A nanobody against a DUF2237 domain-containing protein

The surface that the nanobody covered on this DUF2237 domain-containing protein from Pseudomonadota consisted mostly of loops, mixing polar and hydrophobic side chains, with a charged helix alongside. Every structure and every effect on binding described here came from computation, not from experiment.

The target sequence was: MCYEKNALNVLETKLQPCSINPLTGFYRDGYCKTFNNDVGQHIICSEMNQAFLDFSKTRGNDLITAVPEYNFRGLTPGDRWCLCADRWIEAFNNNIAPTVVLESTNIKMLEKIDFNTLKKFGIEFQNLN

The starting nanobody was: QVQLQESGGGLVQAGGSLRLSCAASGTILESYAVGWYRQAPGKERELVAGIIGDDITNYADSVKSRFTISRDNAKNTVYLQMNSLKPEDTAVYYCAAQWDFTPSVLYWGQGTQVTVSS

Here is the predicted structure of the unmutated complex.
């Protein structure tokens, strides 16, 4: 099994699963882990909404259309996905970034965006005090 | 049916420049994240530069400011401009295409040798 026992999230705790249904992650094991050959760095667990899905499609990243030969059913609002880090940043720069599950987001995301900015999108902070 | 072909490698003196090309057939590269990788003898293959979407680029720290990745969608080609080359840049350079919804399935080219002499 390919789980890294020491994998950490952006809160510096044990990386939690992002989604099993849909099954996500570079390794298709539900976790936002990456490896040297992951150009997109699929490390940020994002909760889909329709606005982001439509935006991403117009930017050439169609996550809506099913591709059955790769066991990809397409995403709908509410689905969680290990999103390409730079696609999240692109959405952030366009004020349309989706909500993030911080416990399921790889600590490597902090190489691209500071924690205080990222946590404003965390479902853990947006739904609570 | 997806085929990637690298070109533009060769022998160059330290401080020199090369431009690598990755041309695709059987698919449209515009829809892919495309990376340039290199593998020196006895070393693991490493990602050197990547381009996502129209112009989102990333670079390994060892090549920042010296290498530039770009794409020309009309020619279905991705380029790696390598300036200020150093002997440690000597490697076989590969391009690879990655589809975002299934990132572990990569399409690889056959590679092109870059040799930088002092």
């Amino acid at each position: 099994m390919c789980y890294e026992k020491n994998a950490l999230n952006v809160l510096e705790t044990k990386l939690q699963p992002c989604s099993i249904n849909p099954l996500t992650g570079f390794y298709r094991d539900g976790y936002c882990k990456t490896f040297n050959n992951d150009v997109g760095q699929h490390i940020i667990c994002s909760e889909m909404n329709q606005a982001f899905l439509d935006f991403s499609k117009t930017r050439g990243n169609d996550l809506i259309t099913a591709v059955p030969e790769y066991n990809f059913r397409g995403l709908t609002p509410g689905d969680r996905w290990c999103l390409c880090a730079d696609r999240w940043i692109e959405a952030f720069n366009n004020n349309i970034a989706p909500t993030v599950v911080l416990e399921s987001t790889n600590i490597k995301m902090l190489e691209k965006i500071d924690f205080n900015t990222l946590k404003k999108f965390g479902i853990e902070f947006q739904n609570l005090n | 049916q997806v085929q990637l072909q690298e070109s533009g490698g060769g022998l160059v003196q330290a401080g020199g420049s090369l431009r690598l090309s990755c041309a695709a057939s059987g698919t449209i590269l515009e829809s892919y994240a495309v990376g340039w990788y290199r593998q020196a003898p006895g070393k693991e293959r490493e990602l050197v530069a990547g381009i996502i979407g129209d112009d989102i680029t990333n670079y390994a720290d060892s090549v920042k400011s010296r290498f530039t990745i770009s794409r020309d969608n009309a020619k279905n080609t991705v380029y790696l401009q390598m300036n200020s080359l150093k002997p440690e840049d000597t490697a076989v350079y590969y391009c690879a295409a990655q589809w975002d919804f299934t990132p572990s399935v990569l399409y690889w080219g056959q590679g092109t040798q870059v040799t930088v002499s002092s």

Residues were numbered sequentially along each chain, not by an antibody scheme. At the start, the binder's CDR1 and framework lay against target Val39, CDR2 met the helix bearing target Asp86, Arg87 and Glu90, and CDR3 reached target Phe26, His42, Tyr70 and Phe72. Each mutant carried swaps in the nanobody and was compared with the incumbent, the best design so far.

The first mutant changed glycine 53 to glutamine and isoleucine 56 to tryptophan in CDR2, and threonine 102 to arginine in CDR3. Its predicted binding was far weaker than the incumbent's. Ile56 had rested on target Asp86 and Glu90, Thr102 on target Tyr70, and Gly53 had grazed target Arg87. No reliable pose emerged. All three replacements were larger, so crowding was plausible, but none could be singled out.

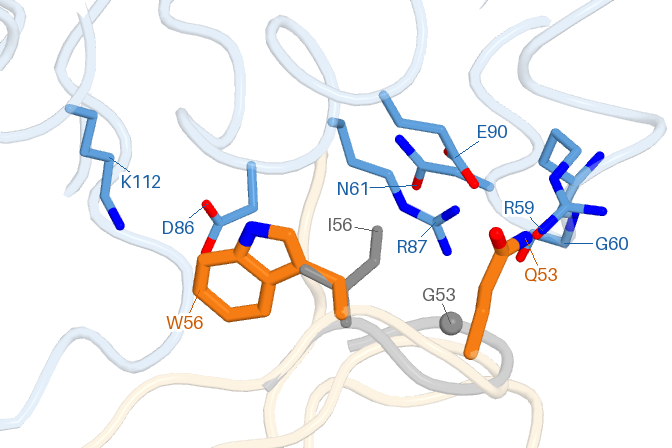
Isoleucine 56 to tryptophan and glycine 53 to glutamine, laid onto the earlier pose near target Asp86, Arg87 and Glu90, with old side chains gray, new ones orange and target residues blue. Dashes in these pictures mark polar contacts in a single prediction; the text follows the consensus of the predictions, so the two can differ.

Swapping phenylalanine 101 to tyrosine in CDR3 drew a predicted verdict of destabilizing for binding. The ring kept target Val67 and Phe72 and gained Leu63, but lost Tyr70 and the backbone hydrogen bond to target Arg28. The added hydroxyl probably suited this hydrophobic patch poorly.

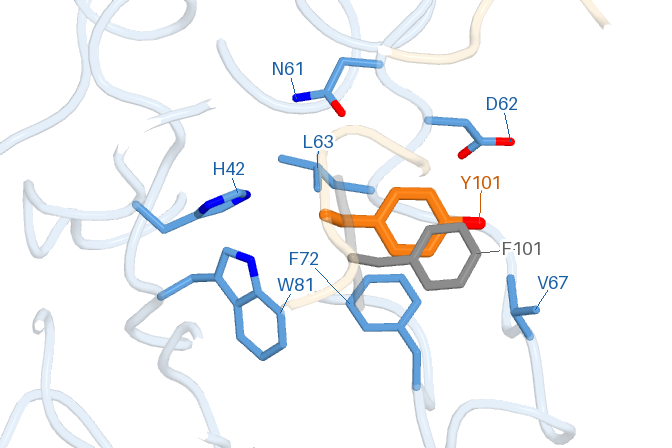
Phenylalanine 101 to tyrosine, with target Leu63, Val67 and Phe72.

I read isoleucine 56 to valine as a large loss for predicted binding. The mutant could not be placed with confidence. Valine is only one carbon smaller, so the fit against target Asp86 and Glu90 may have been exacting, although the contacts hardly explained so large a drop.

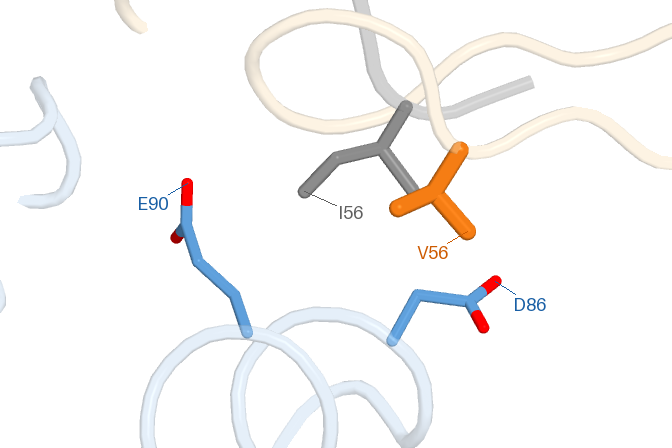
Isoleucine 56 to valine, with target Asp86 and Glu90.

With valine 34 to aspartate in CDR1, isoleucine 56 to lysine and threonine 102 to leucine, modelled binding was weaker than the incumbent's. Position 34 still only brushed target Val39, and Leu102 kept target Tyr70. Lys56 held target Asp86 but left Glu90 and came near target Lys112, while binder Asn58 lost its hydrogen bond to Asp86. Repulsion between the lysines may have contributed.

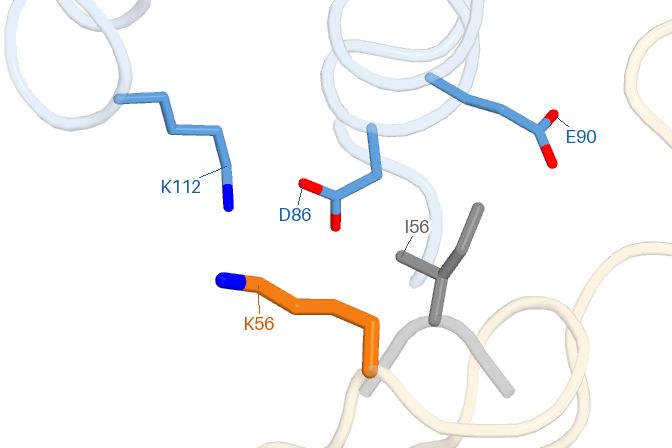
Isoleucine 56 to lysine, with target Asp86, Glu90 and Lys112.

The next entry combined isoleucine 52 to glutamate and aspartate 54 to tyrosine in CDR2 with glutamine 98 to phenylalanine in CDR3, and was computed to be strongly destabilizing. It gave no trustworthy pose. Asp54 had scarcely met the target, but Ile52 had packed against target Cys84, Asp86 and Arg87. Gln98 had hydrogen-bonded to target Asp38 and the backbone of Val39 and Gly40, which a phenyl ring cannot do. Either loss could have mattered.

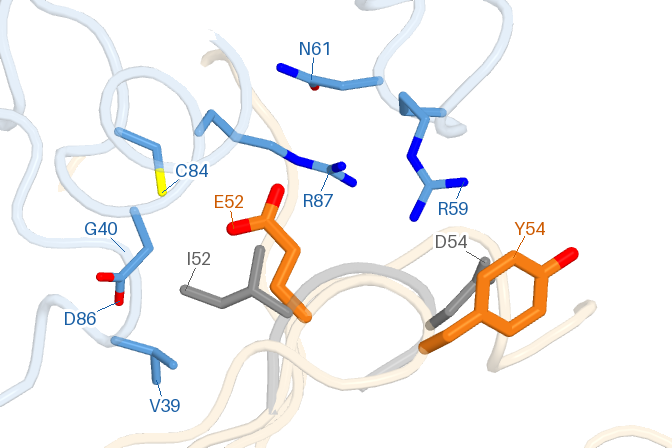
Isoleucine 52 to glutamate and aspartate 54 to tyrosine, laid onto the earlier pose near target Arg59, Cys84, Asp86 and Arg87.

To my eye, glycine 35 to serine in CDR1 with asparagine 58 to aspartate in CDR2 was a heavy loss for predicted binding. The pose became uncertain. Gly35 had lain just by target Val39, and Asn58 had hydrogen-bonded to target Asp86, which an aspartate would be expected to repel.

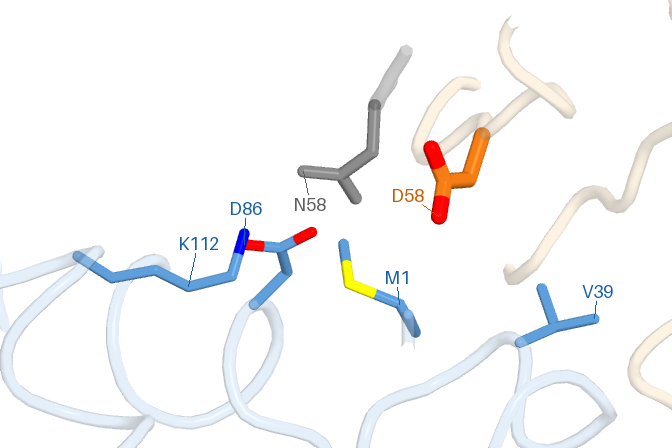
Asparagine 58 to aspartate, with target Val39, Asp86 and Lys112.

For the CDR3 mutant with aspartate 100 to glutamine and phenylalanine 101 to methionine, predicted binding was stronger than the incumbent's. Asp100 had hydrogen-bonded to target His42 and Asn61. Gln100 held His42 through its own backbone and also bonded to target Arg87 and the Gly60 backbone. Met101 kept target Phe72 and traded Val67 and Tyr70 for Asn61, Asp62 and Leu63. Credit could not be divided, and both swaps were carried forward.

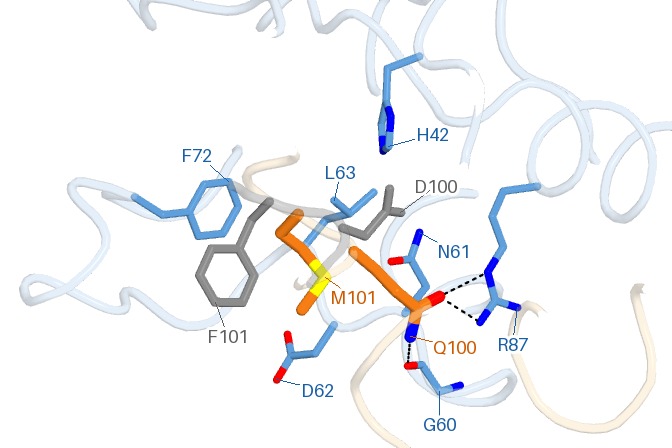
Aspartate 100 to glutamine and phenylalanine 101 to methionine, with target His42, Gly60, Leu63, Phe72 and Arg87.

For asparagine 58 to arginine, the computed verdict was stabilizing, and the swap was kept. In place of the bond to target Asp86, Arg58 hydrogen-bonded to the target's Val39 backbone and Gln41, also packing against the latter. Its reach and multiple donors apparently outweighed the nearby positive charge of target Lys112.

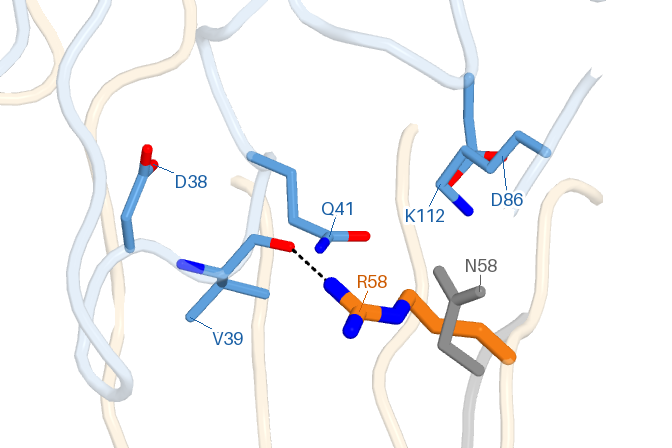
Asparagine 58 to arginine, with target Val39, Gln41, Asp86 and Lys112.

I took tyrosine 32 to methionine in CDR1, arginine 58 to serine and tryptophan 99 to methionine in CDR3 as a loss for predicted binding. Tyr32's hydrogen bond to target Tyr70 vanished, Ser58 made no lasting contact, and Met99 kept target Tyr70 but not Val67. Serine was probably too short, though all three positions gave something up.

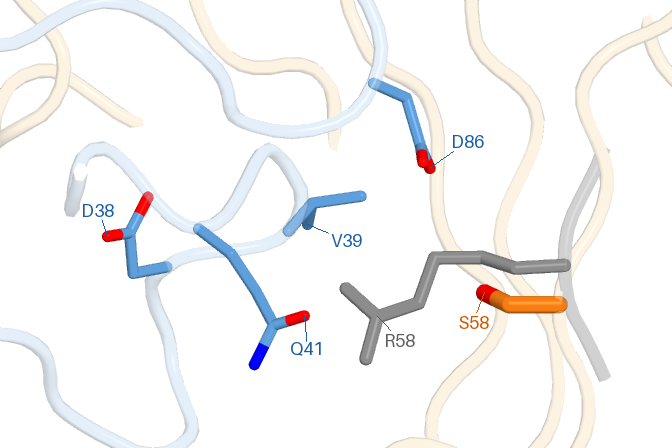
Arginine 58 to serine, with target Val39, Gln41 and Asp86.

Assessed alone, glycine 35 to serine gave weaker modelled binding than the incumbent. Serine, like glycine, made only glancing contact with target Val39, but the pose shifted. Binder Ala33 lost Val39 and binder Tyr37 lost target Asn36, suggesting little room for a side chain here.

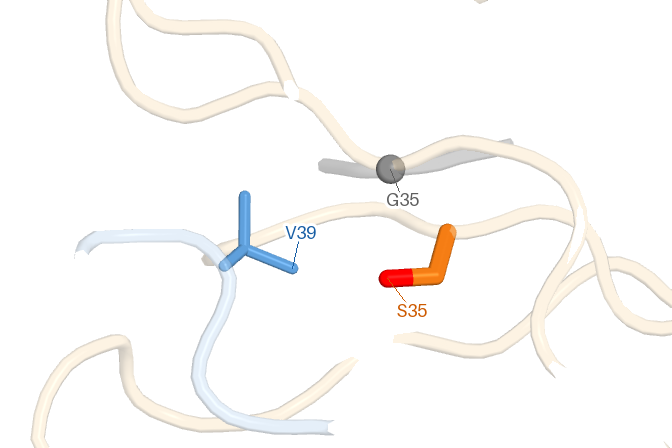
Glycine 35 to serine, with target Val39.

Glycine 35 to arginine went down as strongly destabilizing in the prediction. No dependable pose was found, consistent with a tight space beside target Val39 that a long, charged side chain would overfill.

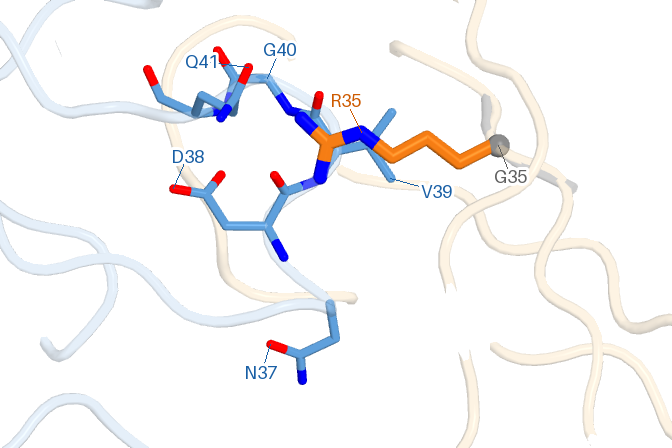
Glycine 35 to arginine, laid onto the earlier pose near target Asp38, Val39 and Gly40.

As I saw it, serine 104 to arginine in CDR3 was a large loss for expected binding. Ser104 had hydrogen-bonded to target Arg28. Arginine replaced that bond with two neighbouring positive charges, the likely cause.

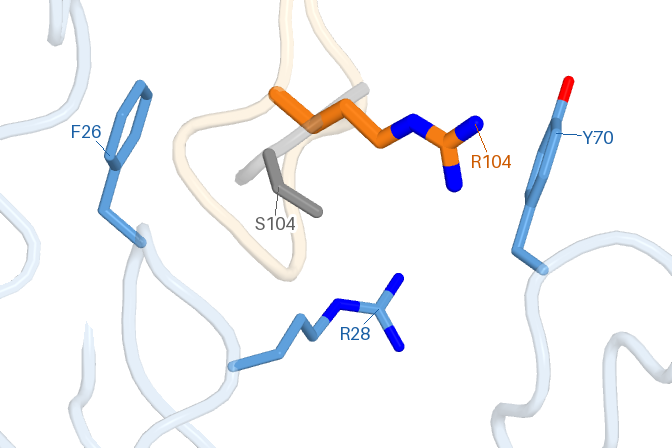
Serine 104 to arginine, with target Phe26, Arg28 and Tyr70.

The methionine 101 to phenylalanine mutant was predicted to bind more strongly than the incumbent, and replaced it. Methionine had touched target Asp62, Leu63 and Phe72. The restored ring lay against target Val67 and Phe72, and binder Ser104 gained target Phe26. An unsubstituted ring seemed to fit best, hinting that Gln100 had driven the earlier joint gain.

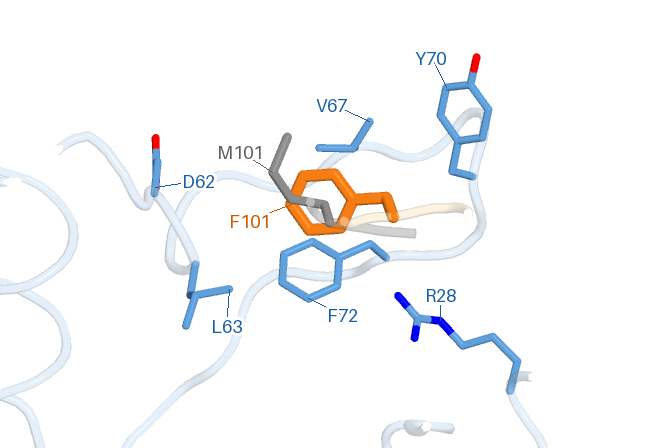
Methionine 101 to phenylalanine, with the old binder laid onto the new pose near target Leu63, Val67 and Phe72.

Arginine 58 to phenylalanine received a computed verdict of destabilizing. The ring packed against target Val39, but the hydrogen bonds to that residue's backbone and to target Gln41 were gone. Bulk alone apparently could not replace polar reach.

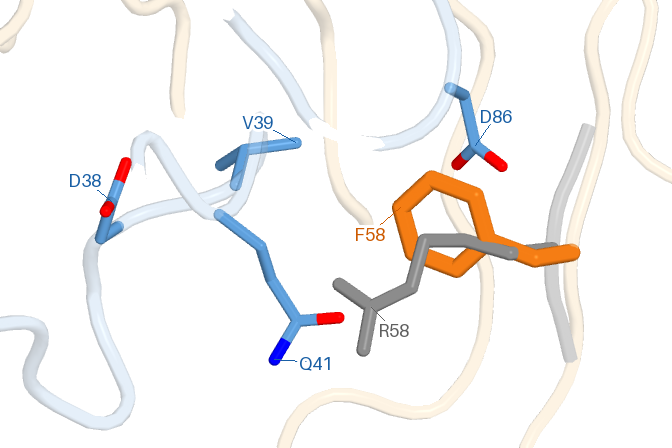
Arginine 58 to phenylalanine, with target Val39 and Gln41.

In my reading, leucine 106 to phenylalanine in CDR3 was a major loss for predicted binding. Leucine had sat against target Asn37, whereas phenylalanine merely skimmed target Phe26. Framework residues Tyr37 and Arg45 lost their hydrogen bonds to target Asn36, and new bonds to target Asn37 did not compensate. The ring may have unsettled this edge of the interface.

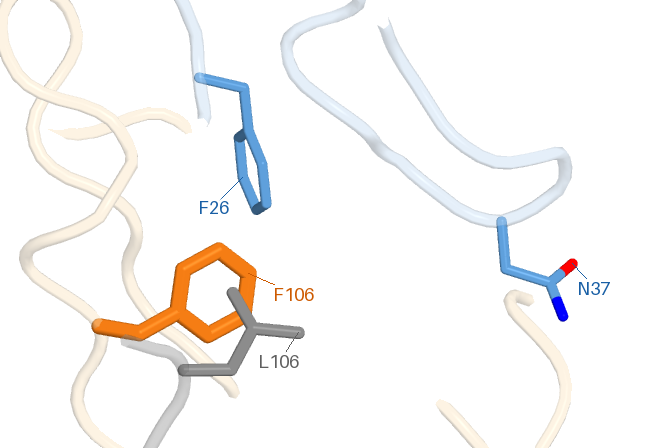
Leucine 106 to phenylalanine, with target Phe26 and Asn37.

With glycine 50 to valine in CDR2, tryptophan 99 to arginine and threonine 102 to glycine, modelled binding was stronger than the incumbent's, and all three were kept. Val50 packed against target Val39, which glycine had only grazed. Arg99 lay along target Val67 and Tyr70, where tryptophan by then made little contact. Position 102 gave up Tyr70 for backbone hydrogen bonds to target Arg28 and His42, perhaps through glycine's flexibility. Binder Arg58 also gained a salt bridge to target Asp86. No swap was tested alone.

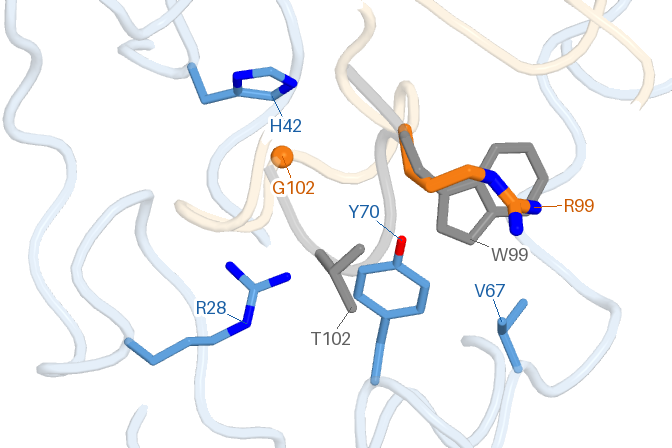
Threonine 102 to glycine and tryptophan 99 to arginine, with the old binder laid onto the new pose near target Arg28, His42, Val67 and Tyr70.

That mutant was the best overall, with a confidently modelled interface and far stronger predicted binding than the start. It differed by Val50, Arg58, Arg99, Gln100 and Gly102.

Its sequence was: QVQLQESGGGLVQAGGSLRLSCAASGTILESYAVGWYRQAPGKERELVAVIIGDDITRYADSVKSRFTISRDNAKNTVYLQMNSLKPEDTAVYYCAAQRQFGPSVLYWGQGTQVTVSS

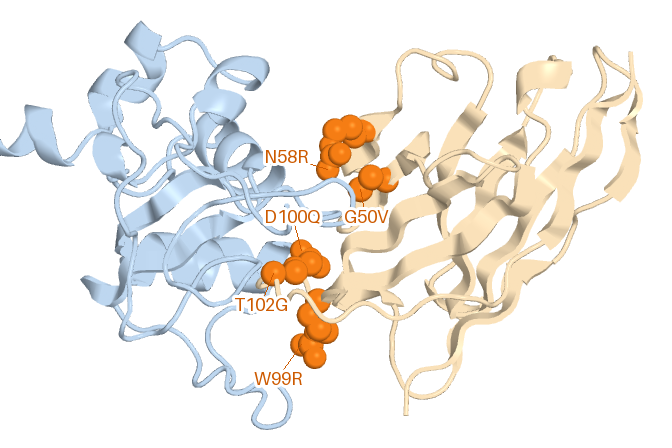
The whole final complex, with the target pale blue, the binder pale orange and side chains that differ from the start as orange spheres.

The predictions favored a binder that surrounded target Val39 with Ala33, Tyr37 and Val50, left position 35 as glycine, and offered hydrogen bonds to that loop from Gln98 and the long Arg58. They favored isoleucines at 52 and 56 against the target helix, phenylalanine at 101 against target Val67, Tyr70 and Phe72, and leucine at 106 against target Asn37. Arg99, Gln100 and Gly102 supplied packing and hydrogen bonds, though each arrived in company. They disfavored side chains at 35, a shorter residue at 56, phenylalanine at 58 or 106, a ring hydroxyl at 101, and a positive charge at 104 facing target Arg28.